Minibinder designs against a carboxymuconolactone decarboxylase family protein

The target is a carboxymuconolactone decarboxylase family protein from a Paracoccus species, and the sequence shown may be one domain of it.

Target sequence: MNYFRAAPKVAKALMAMDEAGKDLSIPVALRELIKMRASQINGCAYCLDIHAPAARRAGLSQQKLDVLAAWRESPAFDTRERAALGWTEALTRIEATGAPDADYEALAAVFSEQERAEVTFVITSINTWNRFAVSFRAVHPIRNESTES

Starting binder, the first reference: DDVFDDFINYAQYEFQEFGAEDEFEEFLDKYQKAVKDKPLSDEEKKEILEKLIEEIDDDLEDLRLVLKFLFNFFFN

Modelled complex:
Amino acid sequence: MNYFRAAPKVAKALMAMDEAGKDLSIPVALRELIKMRASQINGCAYCLDIHAPAARRAGLSQQKLDVLAAWRESPAFDTRERAALGWTEALTRIEATGAPDADYEALAAVFSEQERAEVTFVITSINTWNRFAVSFRAVHPIRNESTES
Amino acid sequence: DDVFDDFINYAQYEFQEFGAEDEFEEFLDKYQKAVKDKPLSDEEKKEILEKLIEEIDDDLEDLRLVLKFLFNFFFN
């Protein structure tokens, strides 16, 4: 279903949300890390297909992306990344977690008030897009090497 | 891979969703001609794509909006 055509006012609201996310103080690599993790949890293939190459272009190593789903077990993530990932999981699974104070305190220890709002905005924004993409069955292209010159 | 090729692939799908396959062929042809005859920076290629998106007919305004979203996803 093409919700941009079916509900243009909804599309404009989503676009405004997305435009606010273009000029944040937190690094693009961190934003892409958040988007990848939320998209894994929500099972959004469309968002994973868009954001995995974007994450690599932003400087995230392939190793980080390969182990991202098990980030708690990996030494590849620094303290700020780990705080953002914990908050990502807490808010993405909010019906189970209730956004625990411990996760927020970990975030507050390494992010300013502005940065915490921005991290939270990226998390809620990608979750919004995950829900639209999954619920309306958005389809990512299949790459064919003979058609990708 | 090339982010411009990825964008074109996603754009093609959206043109198809709007029943605008002929308009995609025109869009792609214009882009390819603009980048073929001279070396362009990534910023110059982005400007060309933005211009082509804005030139989409007003009766396809919703397609133009979707392509602006895709552009932002791929290029900020």
């Amino acid at each position: 279903m093409n919700y941009f055509r079916a509900a243009p006012k909804v599309a404009k609201a989503l676009m405004a949300m997305d435009e606010a996310g273009k000029d944040l103080s937190i690094p693009v690599a961190l934003r892409e890390l958040i988007k990848m993790r939320a998209s894994q949890i929500n099972g959004c293939a469309y968002c994973l297909d868009i954001h995995a190459p974007a994450a690599r272009r932003a400087g995230l190593s392939q190793q980080k992306l390969d182990v991202l789903a098990a980030w708690r077990e990996s030494p590849a993530f620094d303290t700020r990344e780990r705080a953002a990932l914990g908050w990502t999981e807490a808010l993405t699974r909010i019906e189970a977690t209730g956004a625990p104070d411990a996760d927020y305190e970990a975030l507050a220890a390494v992010f300013s008030e502005q940065e915490r709002a921005e991290v939270t905005f990226v998390i809620t924004s990608i979750n919004t897009w995950n829900r639209f993409a999954v619920s309306f069955r958005a389809v990512h292209p299949i790459r064919n090497e003979s058609t990708e010159s | 891979d090339d982010v411009f090729d990825d964008f074109i692939n996603y754009a093609q799908y959206e043109f198809q969703e709007f029943g605008a396959e002929d308009e995609f062929e025109e869009f792609l042809d214009k882009y390819q001609k603009a980048v073929k005859d001279k070396p362009l920076s990534d910023e110059e290629k982005k400007e060309i794509l933005e211009k082509l998106i804005e030139e989409i007919d007003d009766d396809l305004e919703d397609l133009r909006l979707v392509l602006k979203f895709l552009f932002n996803f791929f290029f900020n």

The structures and binding effects described here are all computed estimates, and only experiments could confirm them.

1. The first design carried Y10Q, in helix 1 of the binder. In the reference, Tyr10 packed against the target's Tyr46, Ile50, His140 and Pro141 and hydrogen-bonded to Asp49. The predicted effect was strongly negative, and the starting design remained the reference. With Gln10 the model no longer placed the binder with any confidence, so there are no new contacts to read. Glutamine is polar but has no aromatic ring, which may be what this mostly hydrophobic patch missed.

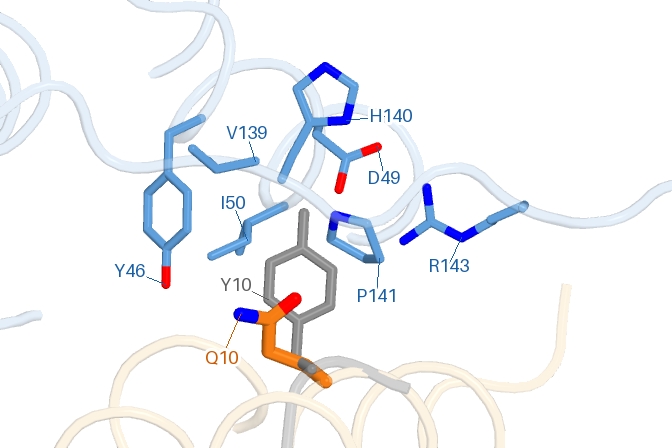
Close-up of Y10Q, with the old side chain in gray, the new one in orange and target residues including Tyr46, Asp49, Ile50 and Pro141 in blue. Dashes in these pictures mark polar contacts in a single prediction; some don't hold up in repeat predictions, and the text doesn't count them.

2. Next came D5E + N9G, both in helix 1. Asp5 had no lasting contact with the target, while Asn9 rested on Pro141 in a target loop. This design scored level with the reference, which was kept. Glu5 also found no partner, Gly9 had only a slight contact with Pro141, and Phe73 in helix 4 lost its packing on Trp129. The contact made by Asn9 was probably worth little, although the pairing leaves that open.

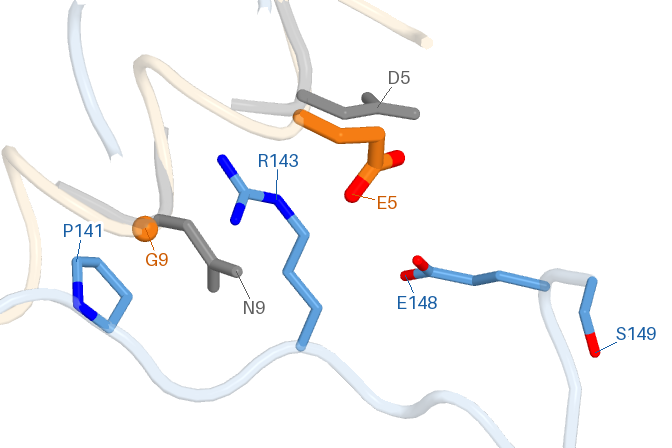
Close-up of N9G and D5E, with the target's Pro141, Arg143, Glu148 and Ser149.

3. The third design returned to position 10 with Y10G, removing the side chain that touched Tyr46, Ile50, His140 and Pro141 and bonded to Asp49. It scored far below the reference, which stayed in place. Once more the model gave no trustworthy placement. Glycine offers neither a ring nor a polar group, so the likeliest reason is the loss of everything the tyrosine side chain supplied.

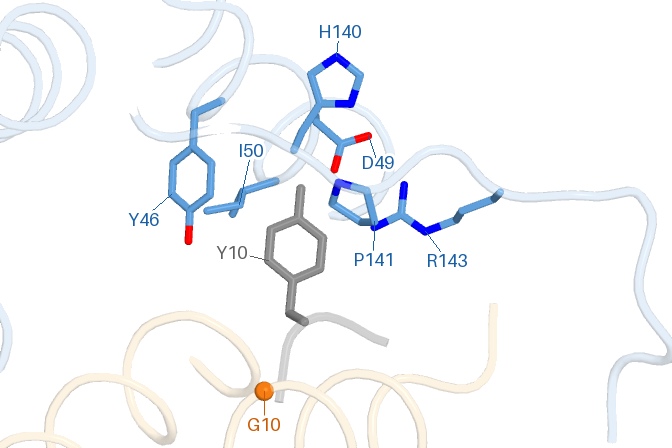
Close-up of Y10G, with the target's Tyr46, Asp49, Ile50, His140, Pro141 and Arg143.

4. L65M + L70A moved to helix 4. Leu65 lay at the edge of contact with the target's Phe4, Ala11, Lys12 and Met15, and Leu70 had only a marginal contact with Tyr46. The predicted effect was negative and large, so the reference did not change. No reliable pose emerged. Such thin contacts do not explain so large a drop; one or both leucines may matter more for packing within the binder, but the pair cannot be separated.

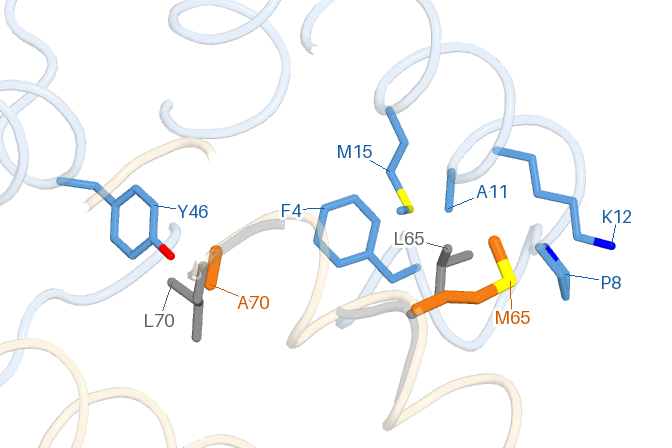
Close-up of L65M and L70A, with the target's Phe4, Pro8, Ala11, Lys12, Met15 and Tyr46.

5. V3A shortened a side chain near the start of helix 1, where Val3 packed against the target's Arg57. There was essentially no predicted change, and the reference was retained. Ala3 still lay against Arg57. The small methyl group apparently keeps enough of this contact for the extra bulk of valine to count for little.

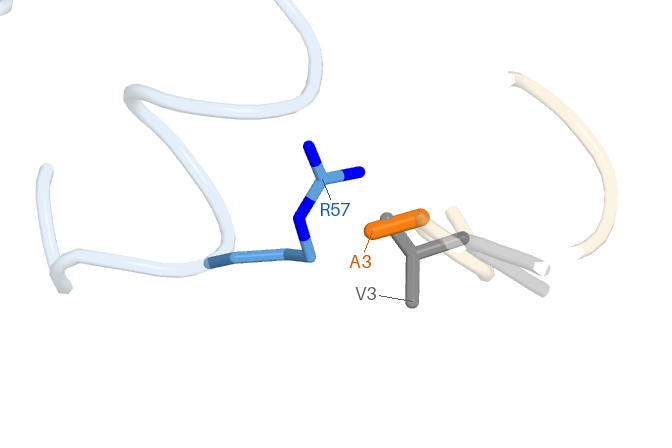
Close-up of V3A, with the target's Arg57.

6. D6N + Y10W changed two helix 1 residues together. Asp6 formed a salt bridge with the target's Arg143, and Tyr10 made the contacts already described, including the hydrogen bond to Asp49. The design fell far below the reference and was not carried forward. Its pose was too uncertain to interpret. Asn6 has no charge to pair with arginine, which may have contributed, but the share due to Trp10 is unknown.

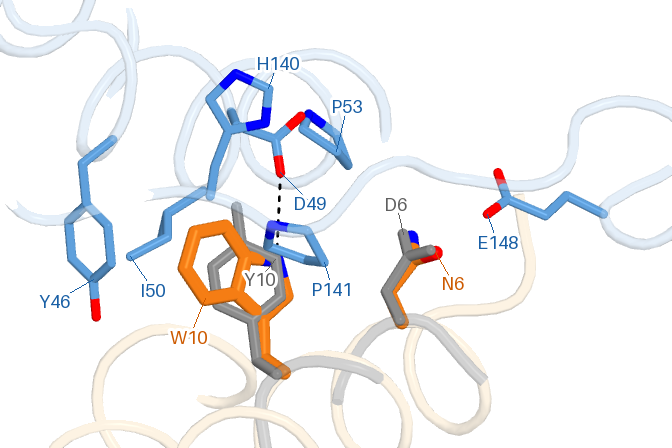
Close-up of Y10W and D6N, with target residues including Tyr46, Asp49, Ile50 and His140.

7. E14H + D59E combined a helix 1 substitution with one in a binder loop. Glu14 made only slight contact with the target's Asn2 and Tyr46, and Asp59 made none that lasted. The predicted effect was positive and large, and this design became the new reference. His14 packed on Tyr46 and hydrogen-bonded to it, while Glu59 still touched nothing. Elsewhere, the Tyr10 side chain gained a hydrogen bond to the backbone of Ile50, the Phe18 backbone gained one to Arg5, and Leu65 packed on Pro8; Phe73 lost Trp129. The aromatic, polar histidine plausibly suits Tyr46 better than an acid does, though the two substitutions were not tested apart.

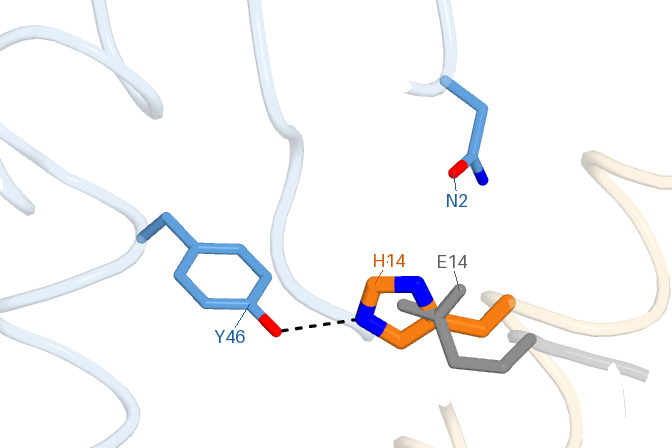
Close-up of E14H, with the target's Asn2 and Tyr46.

8. N9A + E17A was built on that reference. Asn9 packed on Pro141, and Glu17, further along helix 1, hydrogen-bonded to Asn2. This design scored above the reference and replaced it. Ala9 kept its place on Pro141, whereas Ala17 had no steady contact. Tyr13 now packed on Tyr46 and Phe18 on Phe4, while the Phe18 backbone bond to Arg5 and the packing of Phe69 on Phe4 disappeared. A small nonpolar residue may suit the proline better than asparagine, but the gain belongs to the pair.

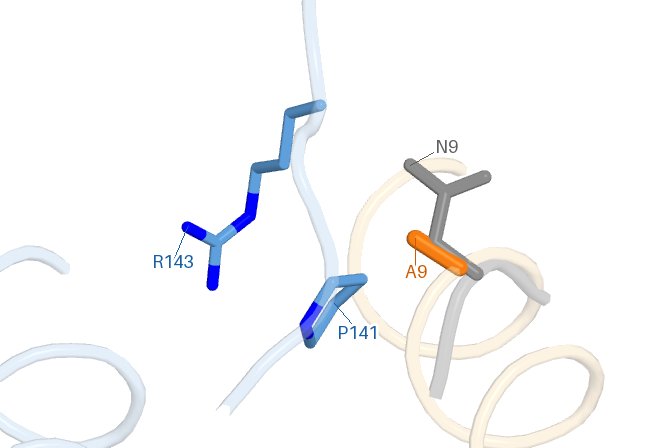
Close-up of N9A, with the target's Pro141 and Arg143.

9. V3I + F18K altered both ends of helix 1. Val3 packed on Arg57, and Phe18 on Asn2 and Phe4. The predicted effect was strongly negative, leaving the reference as it was. Ile3 held its contact, but Lys18 sat close to Arg5, another positive charge. Tyr13 lost Tyr46 and its hydrogen bond to the backbone of Val139, Leu65 lost Lys12, and Phe69 regained Phe4. Repulsion between Lys18 and Arg5 is the simplest partial explanation.

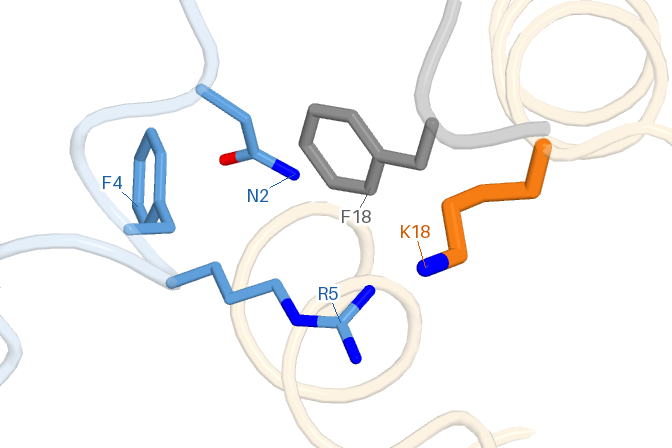
Close-up of F18K, with the target's Asn2, Phe4 and Arg5.

10. N72L + F74K fell near the end of helix 4. Asn72 hydrogen-bonded to the target's Lys22 through its backbone, and Phe74 packed on Ile50. The design scored far below the reference, which was kept. The model lost confidence in where the binder sat. Putting a charged lysine where phenylalanine met a hydrophobic isoleucine is a plausible cause, though the effect of Leu72 cannot be separated from it.

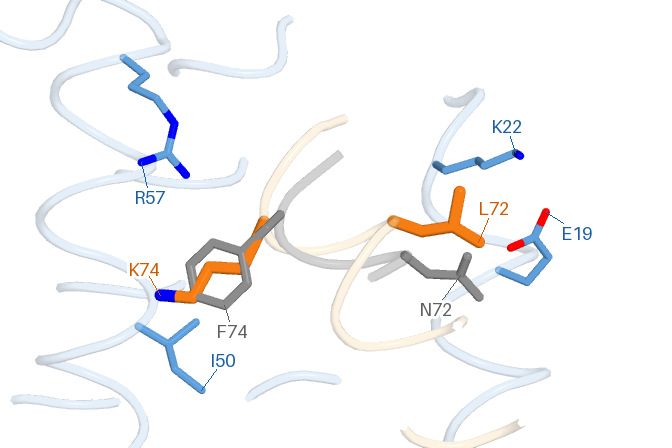
Close-up of F74K and N72L, with the target's Glu19, Lys22, Ile50 and Arg57.

11. F18V tested position 18 alone, where Phe18 packed on Asn2 and Phe4. The predicted effect was negative, and the reference stood. Val18 still reached Asn2 but no longer Phe4. Phe69 picked up Phe4, while Tyr13 lost both Tyr46 and its bond to the backbone of Val139. Valine is smaller and not aromatic, so it probably fills this spot less well.

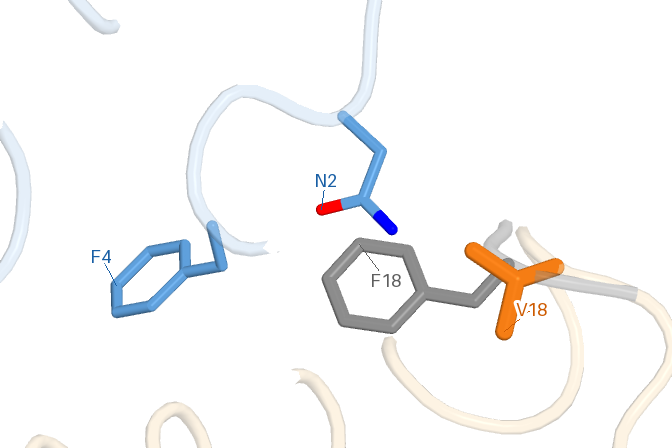
Close-up of F18V, with the target's Asn2 and Phe4.

12. Y13E + F18H replaced two helix 1 aromatics. Tyr13 packed on Tyr46, Val139 and Pro141 and hydrogen-bonded to the backbone of Val139; Phe18 packed on Asn2 and Phe4. This design came out below the reference and was set aside. Glu13 kept Val139 and Pro141. His18 packed on Met1 and Asn2, with a backbone hydrogen bond to Arg5, but lost Phe4, and His14 lost its bond to Tyr46. The more polar histidine may be a poorer match for Phe4, although Glu13 could share the blame.

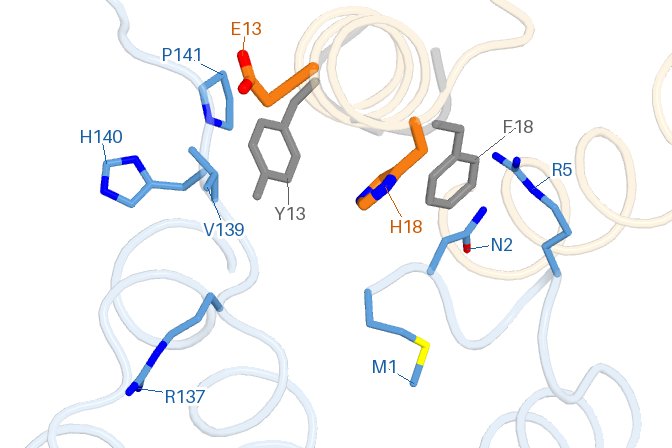
Close-up of Y13E and F18H, with target residues including Met1, Asn2, Arg5, Val139 and Pro141.

13. H14E + E61P restored glutamate in helix 1 and put proline in helix 4. His14 packed on and hydrogen-bonded to Tyr46, while Glu61 was only marginally in contact with Lys12. The predicted effect was negative, so the reference kept His14 and Glu61. Glu14 had little contact with Tyr46, and Pro61 had no steady one. Tyr13 also lost Tyr46, and Phe18 lost Phe4. Losing the histidine contacts fits the drop, but proline often disturbs helices and may have added to it.

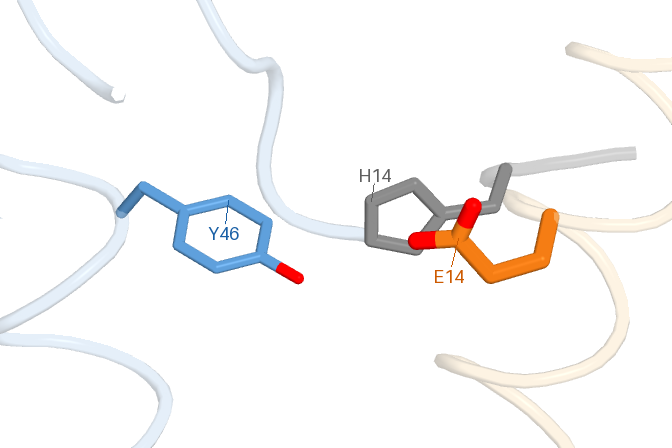
Close-up of H14E, with the target's Tyr46.

14. D6N + F74E paired helix 1 with the end of helix 4. Asp6 now formed salt bridges with both Arg57 and Arg143, and Phe74 packed on Ile50. The design scored far below the reference and was dropped. Asn6 kept a hydrogen bond to Arg143, Glu74 formed a salt bridge with Arg57, and Phe18 lost Asn2. The new charge pair evidently did not make up for the rest; swapping a hydrophobic contact for a charged one may be part of the reason.

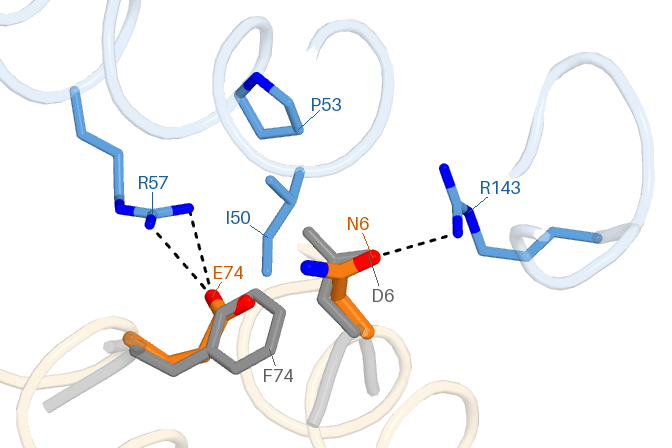
Close-up of D6N and F74E, with the target's Ile50, Pro53, Arg57 and Arg143.

15. A9V enlarged the helix 1 side chain that packed on Pro141. It scored below the reference, which remained unchanged. Val9 touched Pro141 and also Arg143, so the contact list grew while the prediction worsened. The contacts do not account for this, though the added bulk may fit less comfortably.

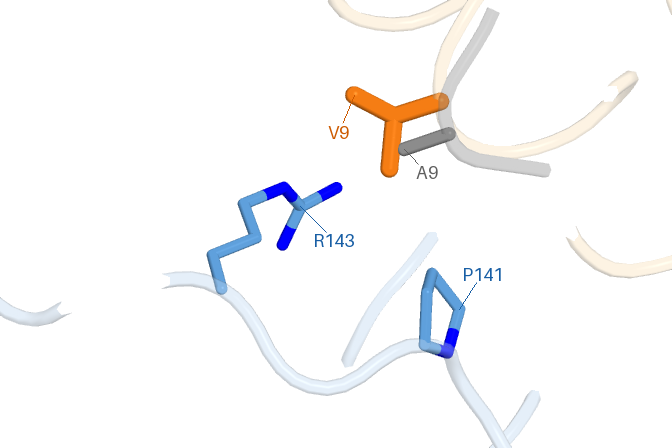
Close-up of A9V, with the target's Pro141 and Arg143.

16. V3G + A9D changed two positions on helix 1, with Val3 on Arg57 and Ala9 on Pro141. The predicted effect was negative, and neither substitution was carried forward. Gly3 had only a faint contact with Arg57, while Asp9 still packed on Pro141. A charged aspartate gains little from a nonpolar proline, which may explain part of the loss, but glycine could also have contributed.

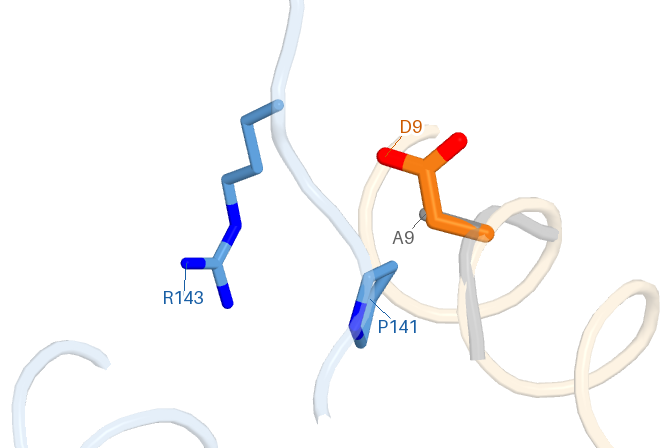
Close-up of A9D, with the target's Pro141 and Arg143.

17. Y13V was made alone in helix 1. Tyr13 packed on Tyr46, Val139 and Pro141, and its side chain hydrogen-bonded to the backbone of Val139. The design scored above the reference and took its place. Val13 kept only Pro141, so the prediction improved even as contacts were lost. The contacts offer no explanation; a smaller side chain may simply relieve crowding.

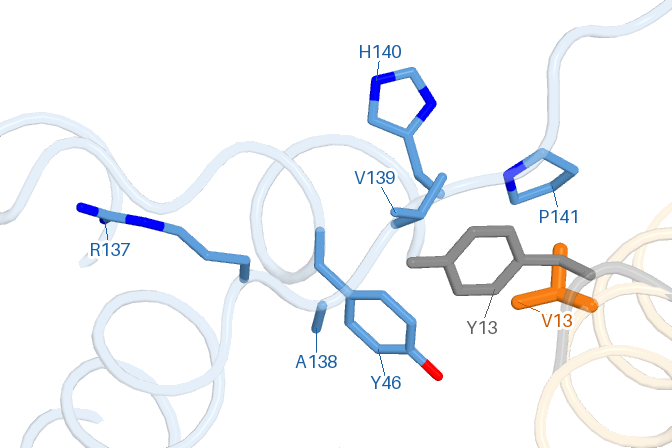
Close-up of Y13V, with target residues including Tyr46, Val139, His140 and Pro141.

18. F18W exchanged one aromatic for a larger one. In the new reference, Phe18 packed on Asn2, Phe4 and Arg5. The two designs were predicted to be about equal, and Phe18 was retained. Trp18 kept Asn2 and Phe4. Around it, Val13 gained His140, His14 gained packing on Tyr46 and Glu61 gained a salt bridge with Lys12, but His14 lost Phe4, the Ala17 backbone lost its bond to Asn2 and Asp62 lost Pro8. Either aromatic ring seems able to serve here.

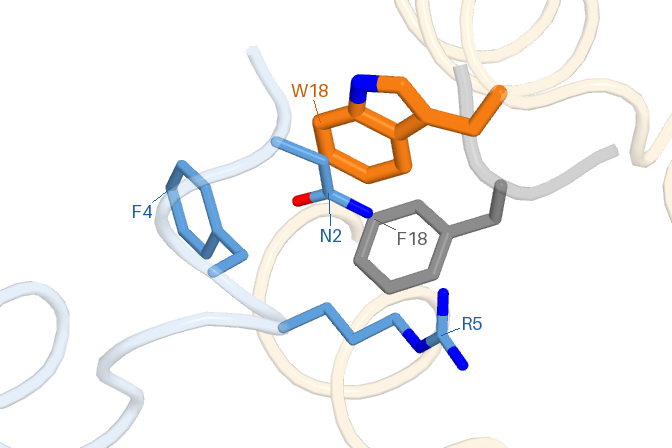
Close-up of F18W, with the target's Asn2, Phe4 and Arg5.

19. D6A + F18Y removed the acid that bridged Arg57 and Arg143 and added a hydroxyl to the ring that packed on Asn2, Phe4 and Arg5. The predicted effect was negative and large, and the reference was kept. No dependable pose was found. Alanine cannot form the salt bridges, a likely contributor, but the effect of Tyr18 remains unresolved.

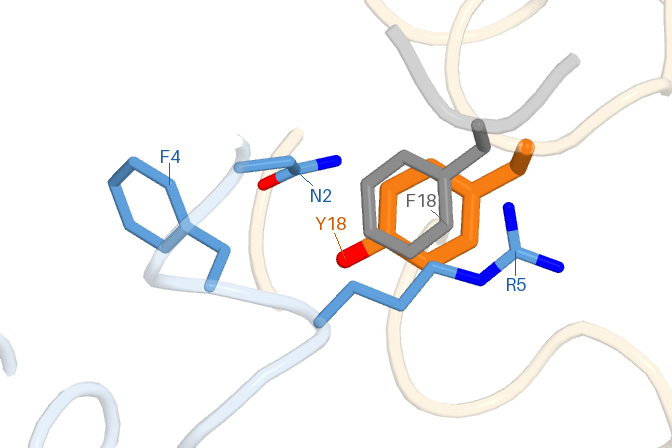
Close-up of F18Y, with the target's Asn2, Phe4 and Arg5.

The best design overall was therefore the one that introduced Y13V. It carries E14H + D59E + N9A + E17A + Y13V relative to the start, and its predicted improvement over the start is large.

Final binder: DDVFDDFIAYAQVHFQAFGAEDEFEEFLDKYQKAVKDKPLSDEEKKEILEKLIEEIDDELEDLRLVLKFLFNFFFN

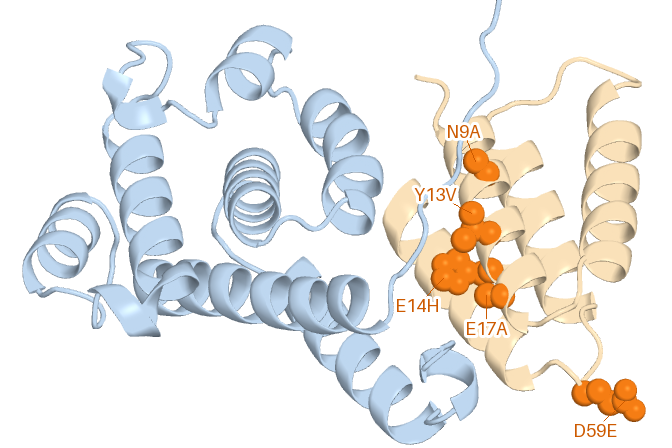
The whole final complex, with the target in pale blue, the binder in pale orange and the side chains that differ from the start shown as orange spheres.

What the predictions favor is a binder whose first helix combines one well-placed tyrosine, an acid and small nonpolar residues. Tyr10 is the clearest requirement: it meets Tyr46, Ile50 and Pro141 while bonding to Asp49, and neither glutamine nor glycine could replace it. Tryptophan also failed there, but only alongside D6N. Asp6 faces Arg57 and Arg143, where a negative charge makes sense; every design without it scored far lower, though always with a second substitution.

Position 18, beside Asn2, Phe4 and Arg5, favors a large aromatic. Phenylalanine and tryptophan were about equal and valine was worse. Lysine and histidine also did worse, in pairs, and lysine brings a positive charge towards Arg5. Position 9, on Pro141, favors alanine over valine, and probably over aspartate. Position 13 favors valine over tyrosine, a reminder that more contacts need not mean a better prediction. At position 14, histidine looks better than glutamate against Tyr46, with the caution that both comparisons included another change. Position 3 tolerates alanine in place of valine.

Helix 4 supplies a mostly hydrophobic face: Leu65, Val66, Phe69, Phe73 and Phe74 meet target residues including Phe4, Met15, Ile50 and Trp129. Charged residues at position 74 are best avoided, as are changes to Leu65 and Leu70, although those warnings also rest on paired substitutions.